A tyrosine on one helix of the target, a DUF6978 family protein from Veillonellaceae, marked the site, next to a strand near the end of the chain whose backbone was available for pairing. The binder was a 93-residue minibinder. Every structure and binding effect described here was predicted by computer, and none was measured.

Target sequence: MDEETIDITAILNEEKRFVDDHAEFPSLHEAIKLSGIGQVTQYEYLIDINRKYCQLNRITYHQRVFTNTTIIRFDSDTKPHQNPDGKKIDGTHIHVYRHGFGDSWAYELNDPVLRRIWPGFDFSALTQGDLVNKFYTFASLCNFSNQVMFEVPIDISG

Starting binder: DDDDDEKIEKILSDLLPSMSKENIKKLIKVIKKFQPSAPKGSKLIVTILNENGKIVILLRFIPPGKAKPDGAVVAIVVFDPKTGEVKVTPLSQ

Computed backbone of the complex, before any changes:
């Protein structure tokens, strides 16, 4: 029907597959979009990898459905966010879609709400390793069953 | 060539910032070992994927003028970001 009748649990949990399994990881100040397909719903998902920041290690990973509906967003080292209840979340956090609130709710990585939604998931892994490692962790959180191979051509003269 | 080394180091450091400079230099040595066997003007393709929490790096040289890359993998590098360990497996082609 429309977004108002979305079963968020189904969208969070369904298996997704990246359409293209090869991409180039974005350079500093760049961003890319990756397309995914839900294996049950056939919905198109978008995954953004966004490095349009001044800081070398700052990144946003962003899963959207229906073109612009944010489902999960991971923000590293960002400005404080104020939740609808007035609580401020400082630093690295995750937004998760909530019916009636969209993506306005953010959670620190140790928040019990996240463990209730994803029992057993190790959220600390999102802050560990290289940006590519963090992306693979984020894709796992979103339940993508295949992976993107990042290819970087280097023009060497030798 | 030292210009190529700096180019490769910059790209790999940006992509894998937790990999030590010493380990990046090991990767560059591997690339330079195989580069003379590649046709002059070949492009280096670095492919990165995940295997059980480790980063797998495939090194491949694509000859110039190819419409479709046919380059074989010349080395597999496994990087464990938890331990910092790098293992390099050269492949014959």
């Amino acid at each position: 029907m429309d977004e108002e009748t979305i079963d968020i649990t189904a969208i969070l949990n369904e298996e997704k597959r990246f359409v293209d399994d090869h991409a180039e990881f974005p350079s500093l100040h760049e961003a890319i979009k990756l397309s995914g397909i839900g294996q049950v719903t056939q919905y198109e998902y978008l995954i953004d990898i966004n490095r349009k920041y001044c800081q070398l290690n700052r990144i946003t990973y962003h899963q959207r459905v229906f073109t612009n509906t944010t489902i999960i967003r991971f923000d590293s080292d960002t400005k404080p966010h104020q939740n609808p209840d007035g609580k401020k979340i400082d630093g690295t956090h995750i937004h998760v879609y909530r019916h009636g609130f969209g993506d306005s709710w953010a959670y620190e990585l140790n928040d019990p709400v996240l463990r209730r939604i994803w029992p057993g998931f190790d959220f600390s892994a999102l802050t560990q390793g290289d940006l590519v490692n963090k992306f693979y962790t984020f894709a796992s959180l979103c339940n993508f069953s295949n992976q993107v191979m990042f290819e970087v051509p280097i023009d060497i003269s030798g | 060539d030292d210009d190529d080394d700096e180019k490769i180091e910059k790209i790999l450091s940006d992509l894998l910032p937790s990999m030590s400079k010493e380990n990046i230099k090991k990767l560059i040595k591997v690339i330079k070992k195989f580069q003379p066997s590649a046709p002059k003007g070949s492009k280096l393709i670095v492919t990165i994927l995940n295997e059980n929490g480790k980063i797998v790096i495939l090194l491949r040289f694509i000859p110039p003028g190819k419409a479709k890359p046919d380059g074989a993998v010349v080395a597999i590098v496994v990087f464990d970001p938890k331990t910092g360990e790098v293992k390099v497996t050269p492949l014959s082609q």

At the start, the binder's first strand paired through L44, V46 and I48 with target I154, V152 and F150. Its first helix lay over target I154 and I156, while binder N50 and I55 met the tyrosine, Y136. Each candidate added mutations to the best design so far and was compared with it.

The predicted outcome of S42→Q + T47→A was a less stable complex. In a binder loop, Q42 gained a backbone hydrogen bond with target I156, which serine had only grazed. On the first strand, A47 touched target M149 in place of E151. The added hydrogen bond evidently did not ensure a better design.

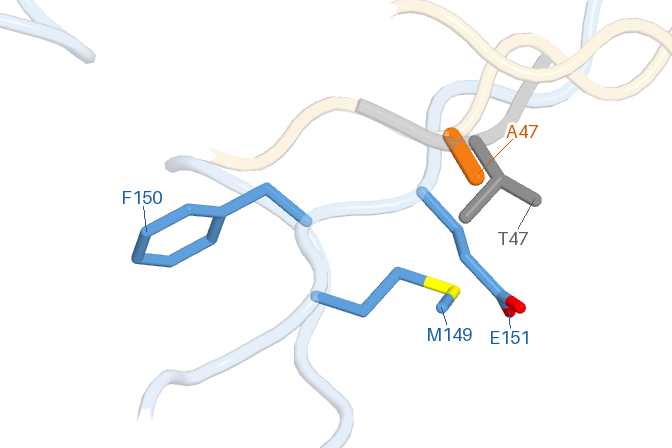
T47→A near target M149, F150 and E151, with the old side chain gray, the new one orange and target residues blue. These views use one predicted model apiece and draw its polar contacts as dashes; a bond that most other predictions lack is treated as absent in the text.

D4→F + S42→I was expected to weaken binding greatly. The complex could not be placed reliably, so the new contacts were unknown. D4, on the first helix, had hydrogen-bonded to target S157, which a phenylalanine side chain cannot do, though the loop mutation may also have contributed.

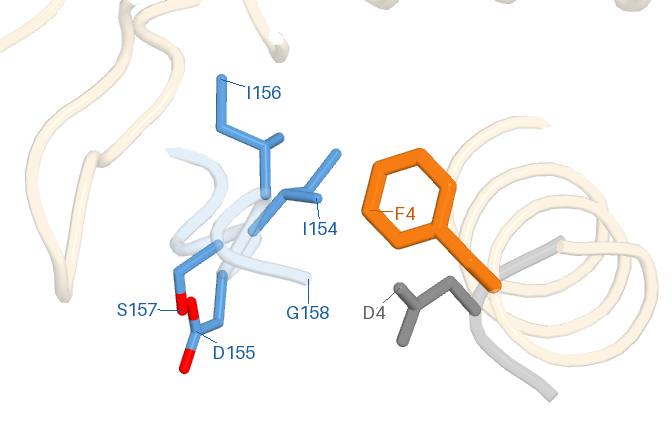
D4→F beside target I156, S157 and G158.

With I11→F + F61→Q, predicted affinity fell steeply. The larger F11 met target V152 instead of I154, and Q61 on the second strand lost the ring's contact with target I156. Binder D4 also let go of the target's tail. Disturbed hydrophobic packing around the two target isoleucines was a plausible cause.

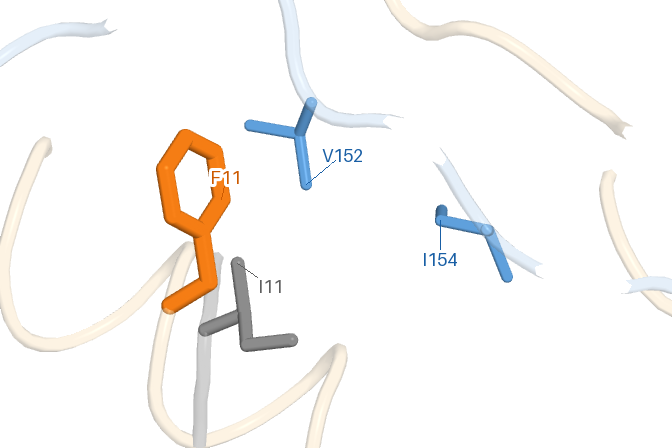
I11→F with target V152 and I154.

The model suggested that L49→I + F61→Q left affinity far lower, and it gave no trustworthy arrangement of the complex. Binder L49 had rested on target M149. A second heavy loss involving Q61 cast suspicion on replacing that aromatic ring with a polar group, although this mutation was never tested alone.

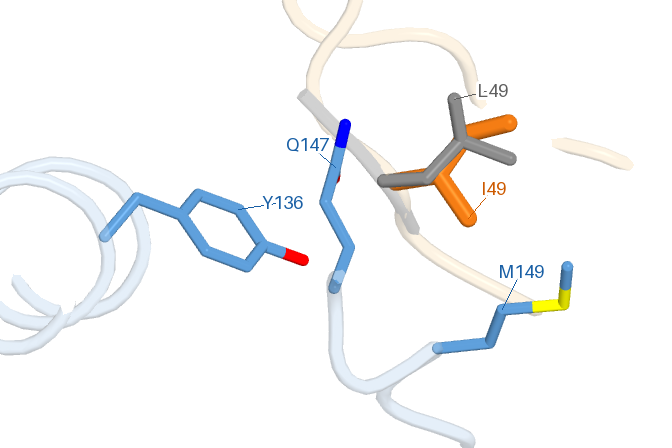
L49→I near target Y136, Q147 and M149.

Computed affinity following V46→H + N50→I was much lower, again without a dependable structure. V46 had sat in the middle of the strand pairing, opposite target V152, and N50 had touched target Y136 while its backbone bonded to Q147. Changing both may have unsettled the strand.

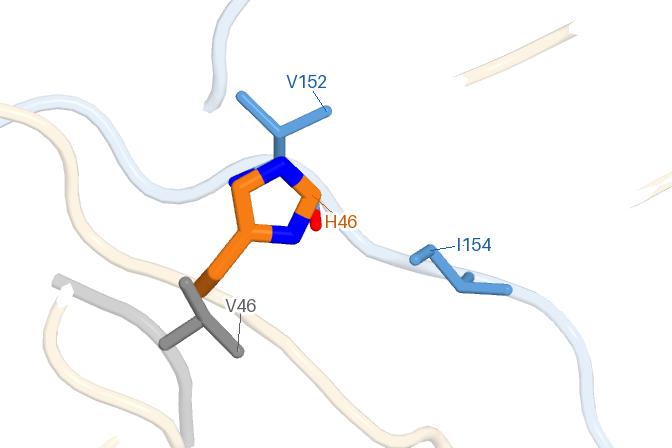
V46→H next to target V152 and I154.

The L16→F + V88→I variant was predicted to bind more strongly and became the best design so far. In the loop after the first helix, F16 only brushed target D130, where leucine had made firmer contact. Position 88, on the fourth strand, had no lasting target contact in either form, and binder L15 left target F25. The contacts did not explain the gain.

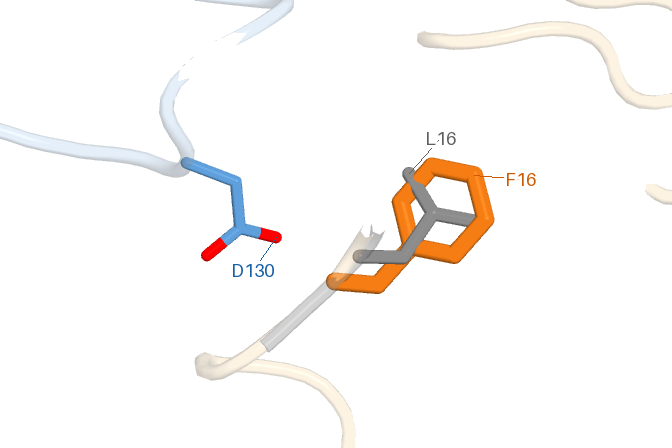
L16→F near target D130.

The computed outcome of D14→N + R60→G was about the same stability, and neither mutation was kept. On the first helix, N14 traded a salt bridge to target R51 for a hydrogen bond and also touched target L56. G60 gave up the second strand's salt bridge to target E151. These charge pairs seemed dispensable, unless the new contacts made up for them.

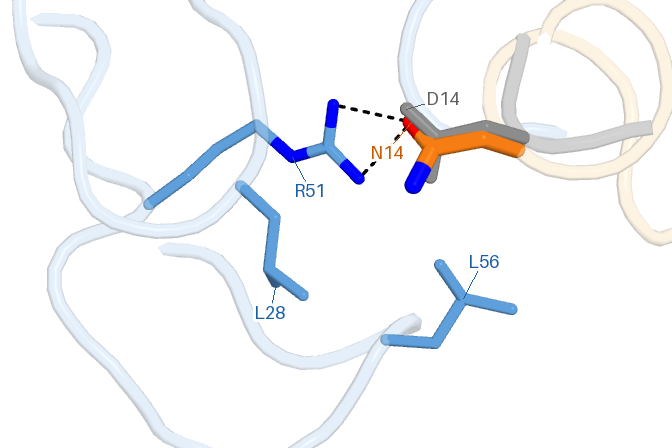
D14→N with target L28, R51 and L56.

M19→F + V46→Q was expected to weaken binding. Loop position 19 made no sustained target contact before or after. Q46 kept the backbone pairing with target V152 and reached I154, but putting a polar amide among hydrophobic side chains may have cost more than that contact returned.

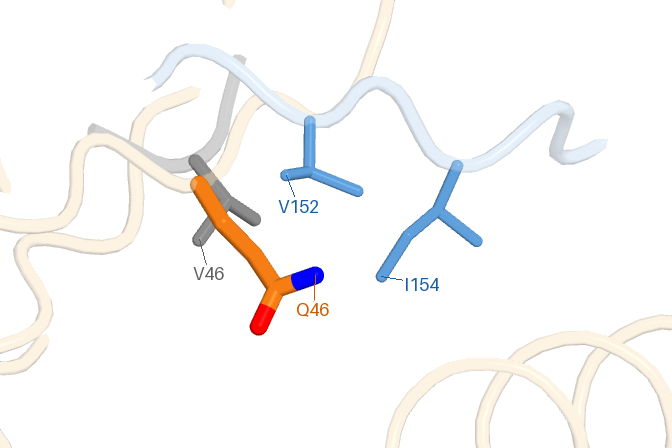
V46→Q beside target V152 and I154.

When the binder carried F16→L + I55→V, its predicted affinity dropped sharply. L16 restored the earlier contact with target D130. On the second strand, the shorter V55 lost target Y136 and scarcely reached N133, which binder P81 also left. Valine was probably too small to cover this helix, though undoing F16 may have added to the loss.

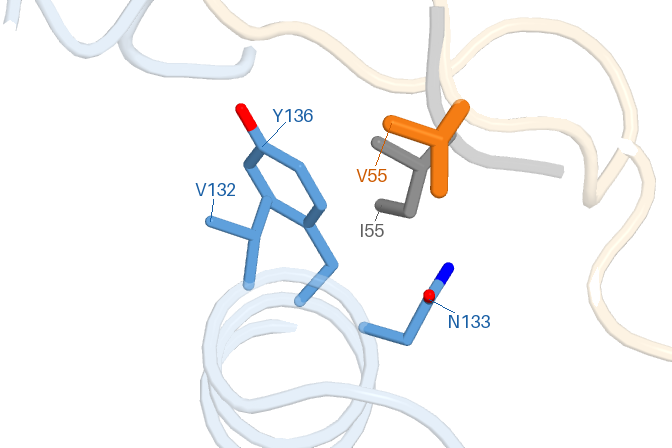
I55→V facing target V132, N133 and Y136.

The model put affinity after K43→Q + I55→L higher than before, and both mutations were carried forward. On the first strand, K43 had only skimmed target I154, whereas Q43 settled against P153. L55 kept contact with target N133 and Y136. Either the new proline contact or leucine's different branching could have helped.

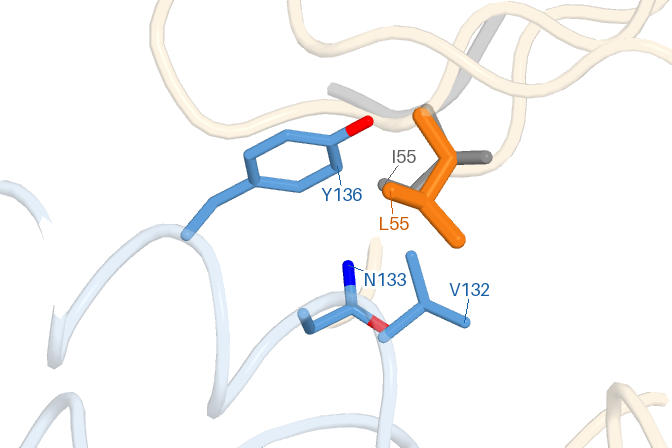
I55→L facing target V132, N133 and Y136.

Predicted affinity following L49→K + L55→I was essentially unchanged, so the best design so far stood. K49 still lay against target M149, presumably through the hydrocarbon part of its side chain, and I55 retained target N133 and Y136. Position 55 appeared to accept either isomer.

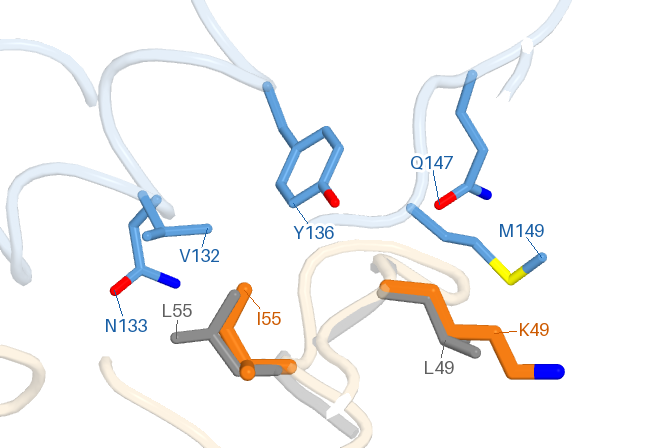
L55→I + L49→K with target N133, Y136 and M149.

The I48→L + L55→H variant was expected to bind far more weakly. L48 preserved isoleucine's contact with target V132 and its backbone bonds to Y136 and F150. H55 kept target N133 but lost Y136, and binder P81 slipped off N133. This echoed V55 and suggested that covering the tyrosine mattered, although a subtler cost from L48 remained possible.

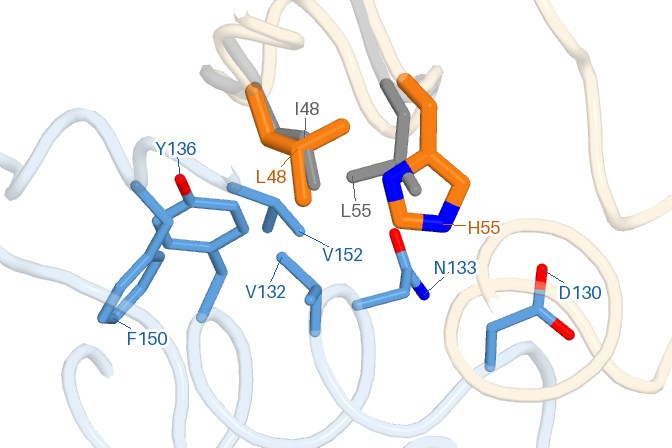
I48→L + L55→H with target V132, N133, Y136 and F150.

The modelled outcome of D14→Q + I48→Y was a destabilized complex. Q14 exchanged the salt bridge to target R51 for a backbone hydrogen bond and touched target L28 and L56. Y48 spread onto target F150 and V152, while binder D4 and K7 lost hydrogen bonds to the backbone of the target's tail. The bulky ring may have shifted the fit.

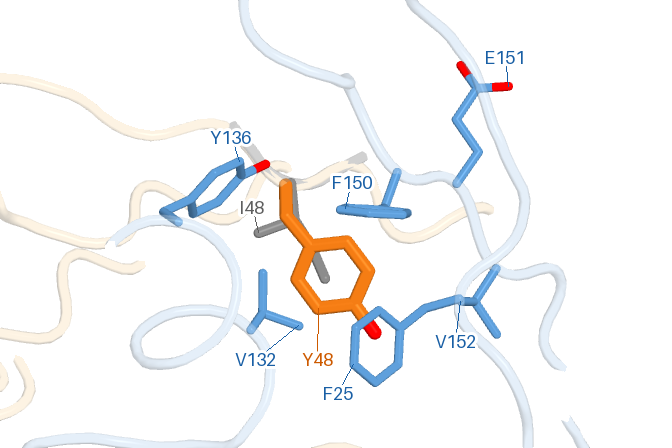
I48→Y among target V132, Y136, F150 and V152.

L12→E + I48→V was predicted to weaken binding severely. V48 held its backbone bonds but no longer reached target V132. On the first helix, E12 lost leucine's faint contact with target I154. An unfilled gap at 48 or a charge in a formerly hydrophobic spot could each have been responsible.

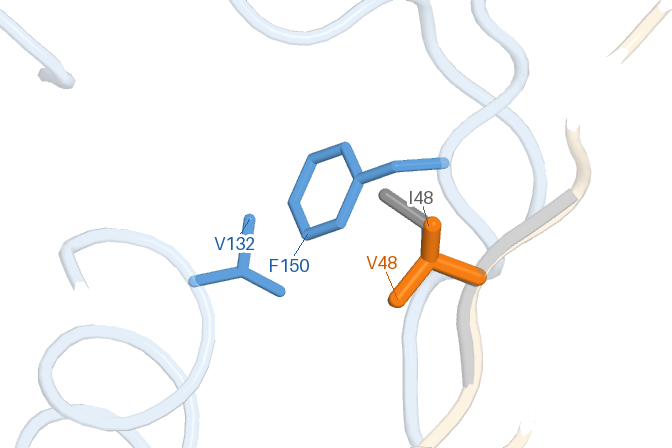
I48→V near target V132 and F150.

With V46→W + T47→F, computed affinity fell a long way. Both rings added contacts, W46 with target I154 and F47 with target M149. However, binder Q43 came away from target P153, and binder R60 lost its salt bridge to target E151. The paired strand may have been unable to take so much bulk without displacing its neighbors.

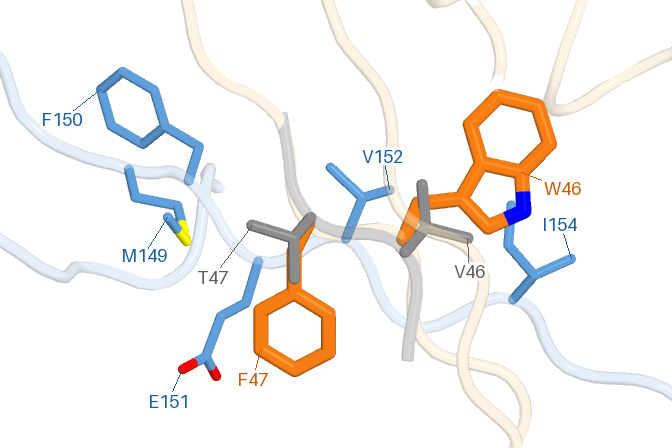
V46→W + T47→F along target M149, E151, V152 and I154.

The model indicated that F16→Y + P17→K left affinity lower. Like phenylalanine, Y16 hardly met target D130. Where proline had leaned on D130, K17 bonded to it through the backbone and also hydrogen-bonded to target N57. Losing proline's rigidity or adding a hydroxyl at 16 may have outweighed these bonds.

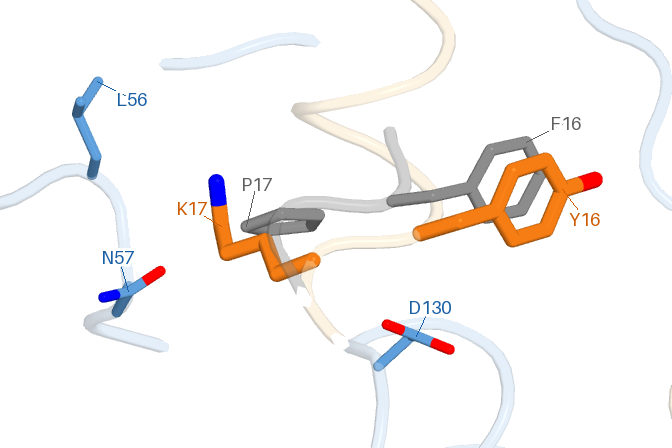
P17→K + F16→Y near target L56, N57 and D130.

Expected affinity following V46→I + I48→E was far lower. Strand pairing survived and I46 reached target I154, but E48 placed a carboxylate against hydrophobic target V132, where shedding its water was likely costly. Binder D4 and K7 also lost their hydrogen bonds to the backbone of the target's tail.

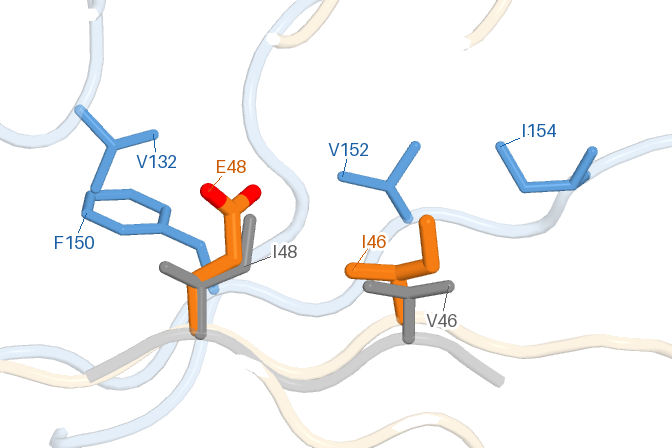
I48→E + V46→I with target V132, F150, V152 and I154.

The best design overall carried L16→F + K43→Q + I55→L + V88→I. It was predicted to bind far better than the start, with a confidently modelled interface.

Final binder: DDDDDEKIEKILSDLFPSMSKENIKKLIKVIKKFQPSAPKGSQLIVTILNENGKLVILLRFIPPGKAKPDGAVVAIVVFDPKTGEVKITPLSQ

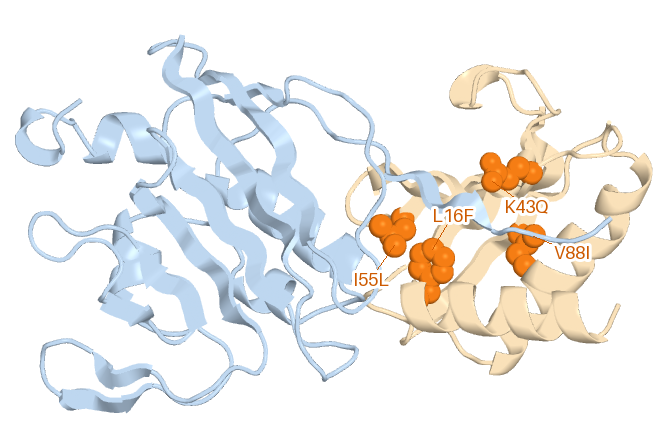
The final complex, with the target pale blue, the binder pale orange and side chains that differ from the start shown as orange spheres.

The predictions favored a binder strand paired through L44, V46 and I48 with target I154, V152 and F150, using medium-sized aliphatic side chains. Every candidate that replaced V46 or I48 fared worse, even when it gained contacts. They also favored leucine or isoleucine at binder 55 to cover target N133 and Y136, hydrophobic I8 and I11 over target I156 and I154, and a polar D4 bonding to target S157. Binder F16, Q43 and I88 came with the predicted gains, and keeping P17 and F61 looked prudent.

Binder positions 14, 49 and 60 seemed more forgiving. The changes the predictions argued against were large rings or polar groups at 46 and 48, shrinking 48 or 55, histidine at 55 and glutamine at 61. Because all mutations came in pairs, these preferences remained inferences about the individual positions.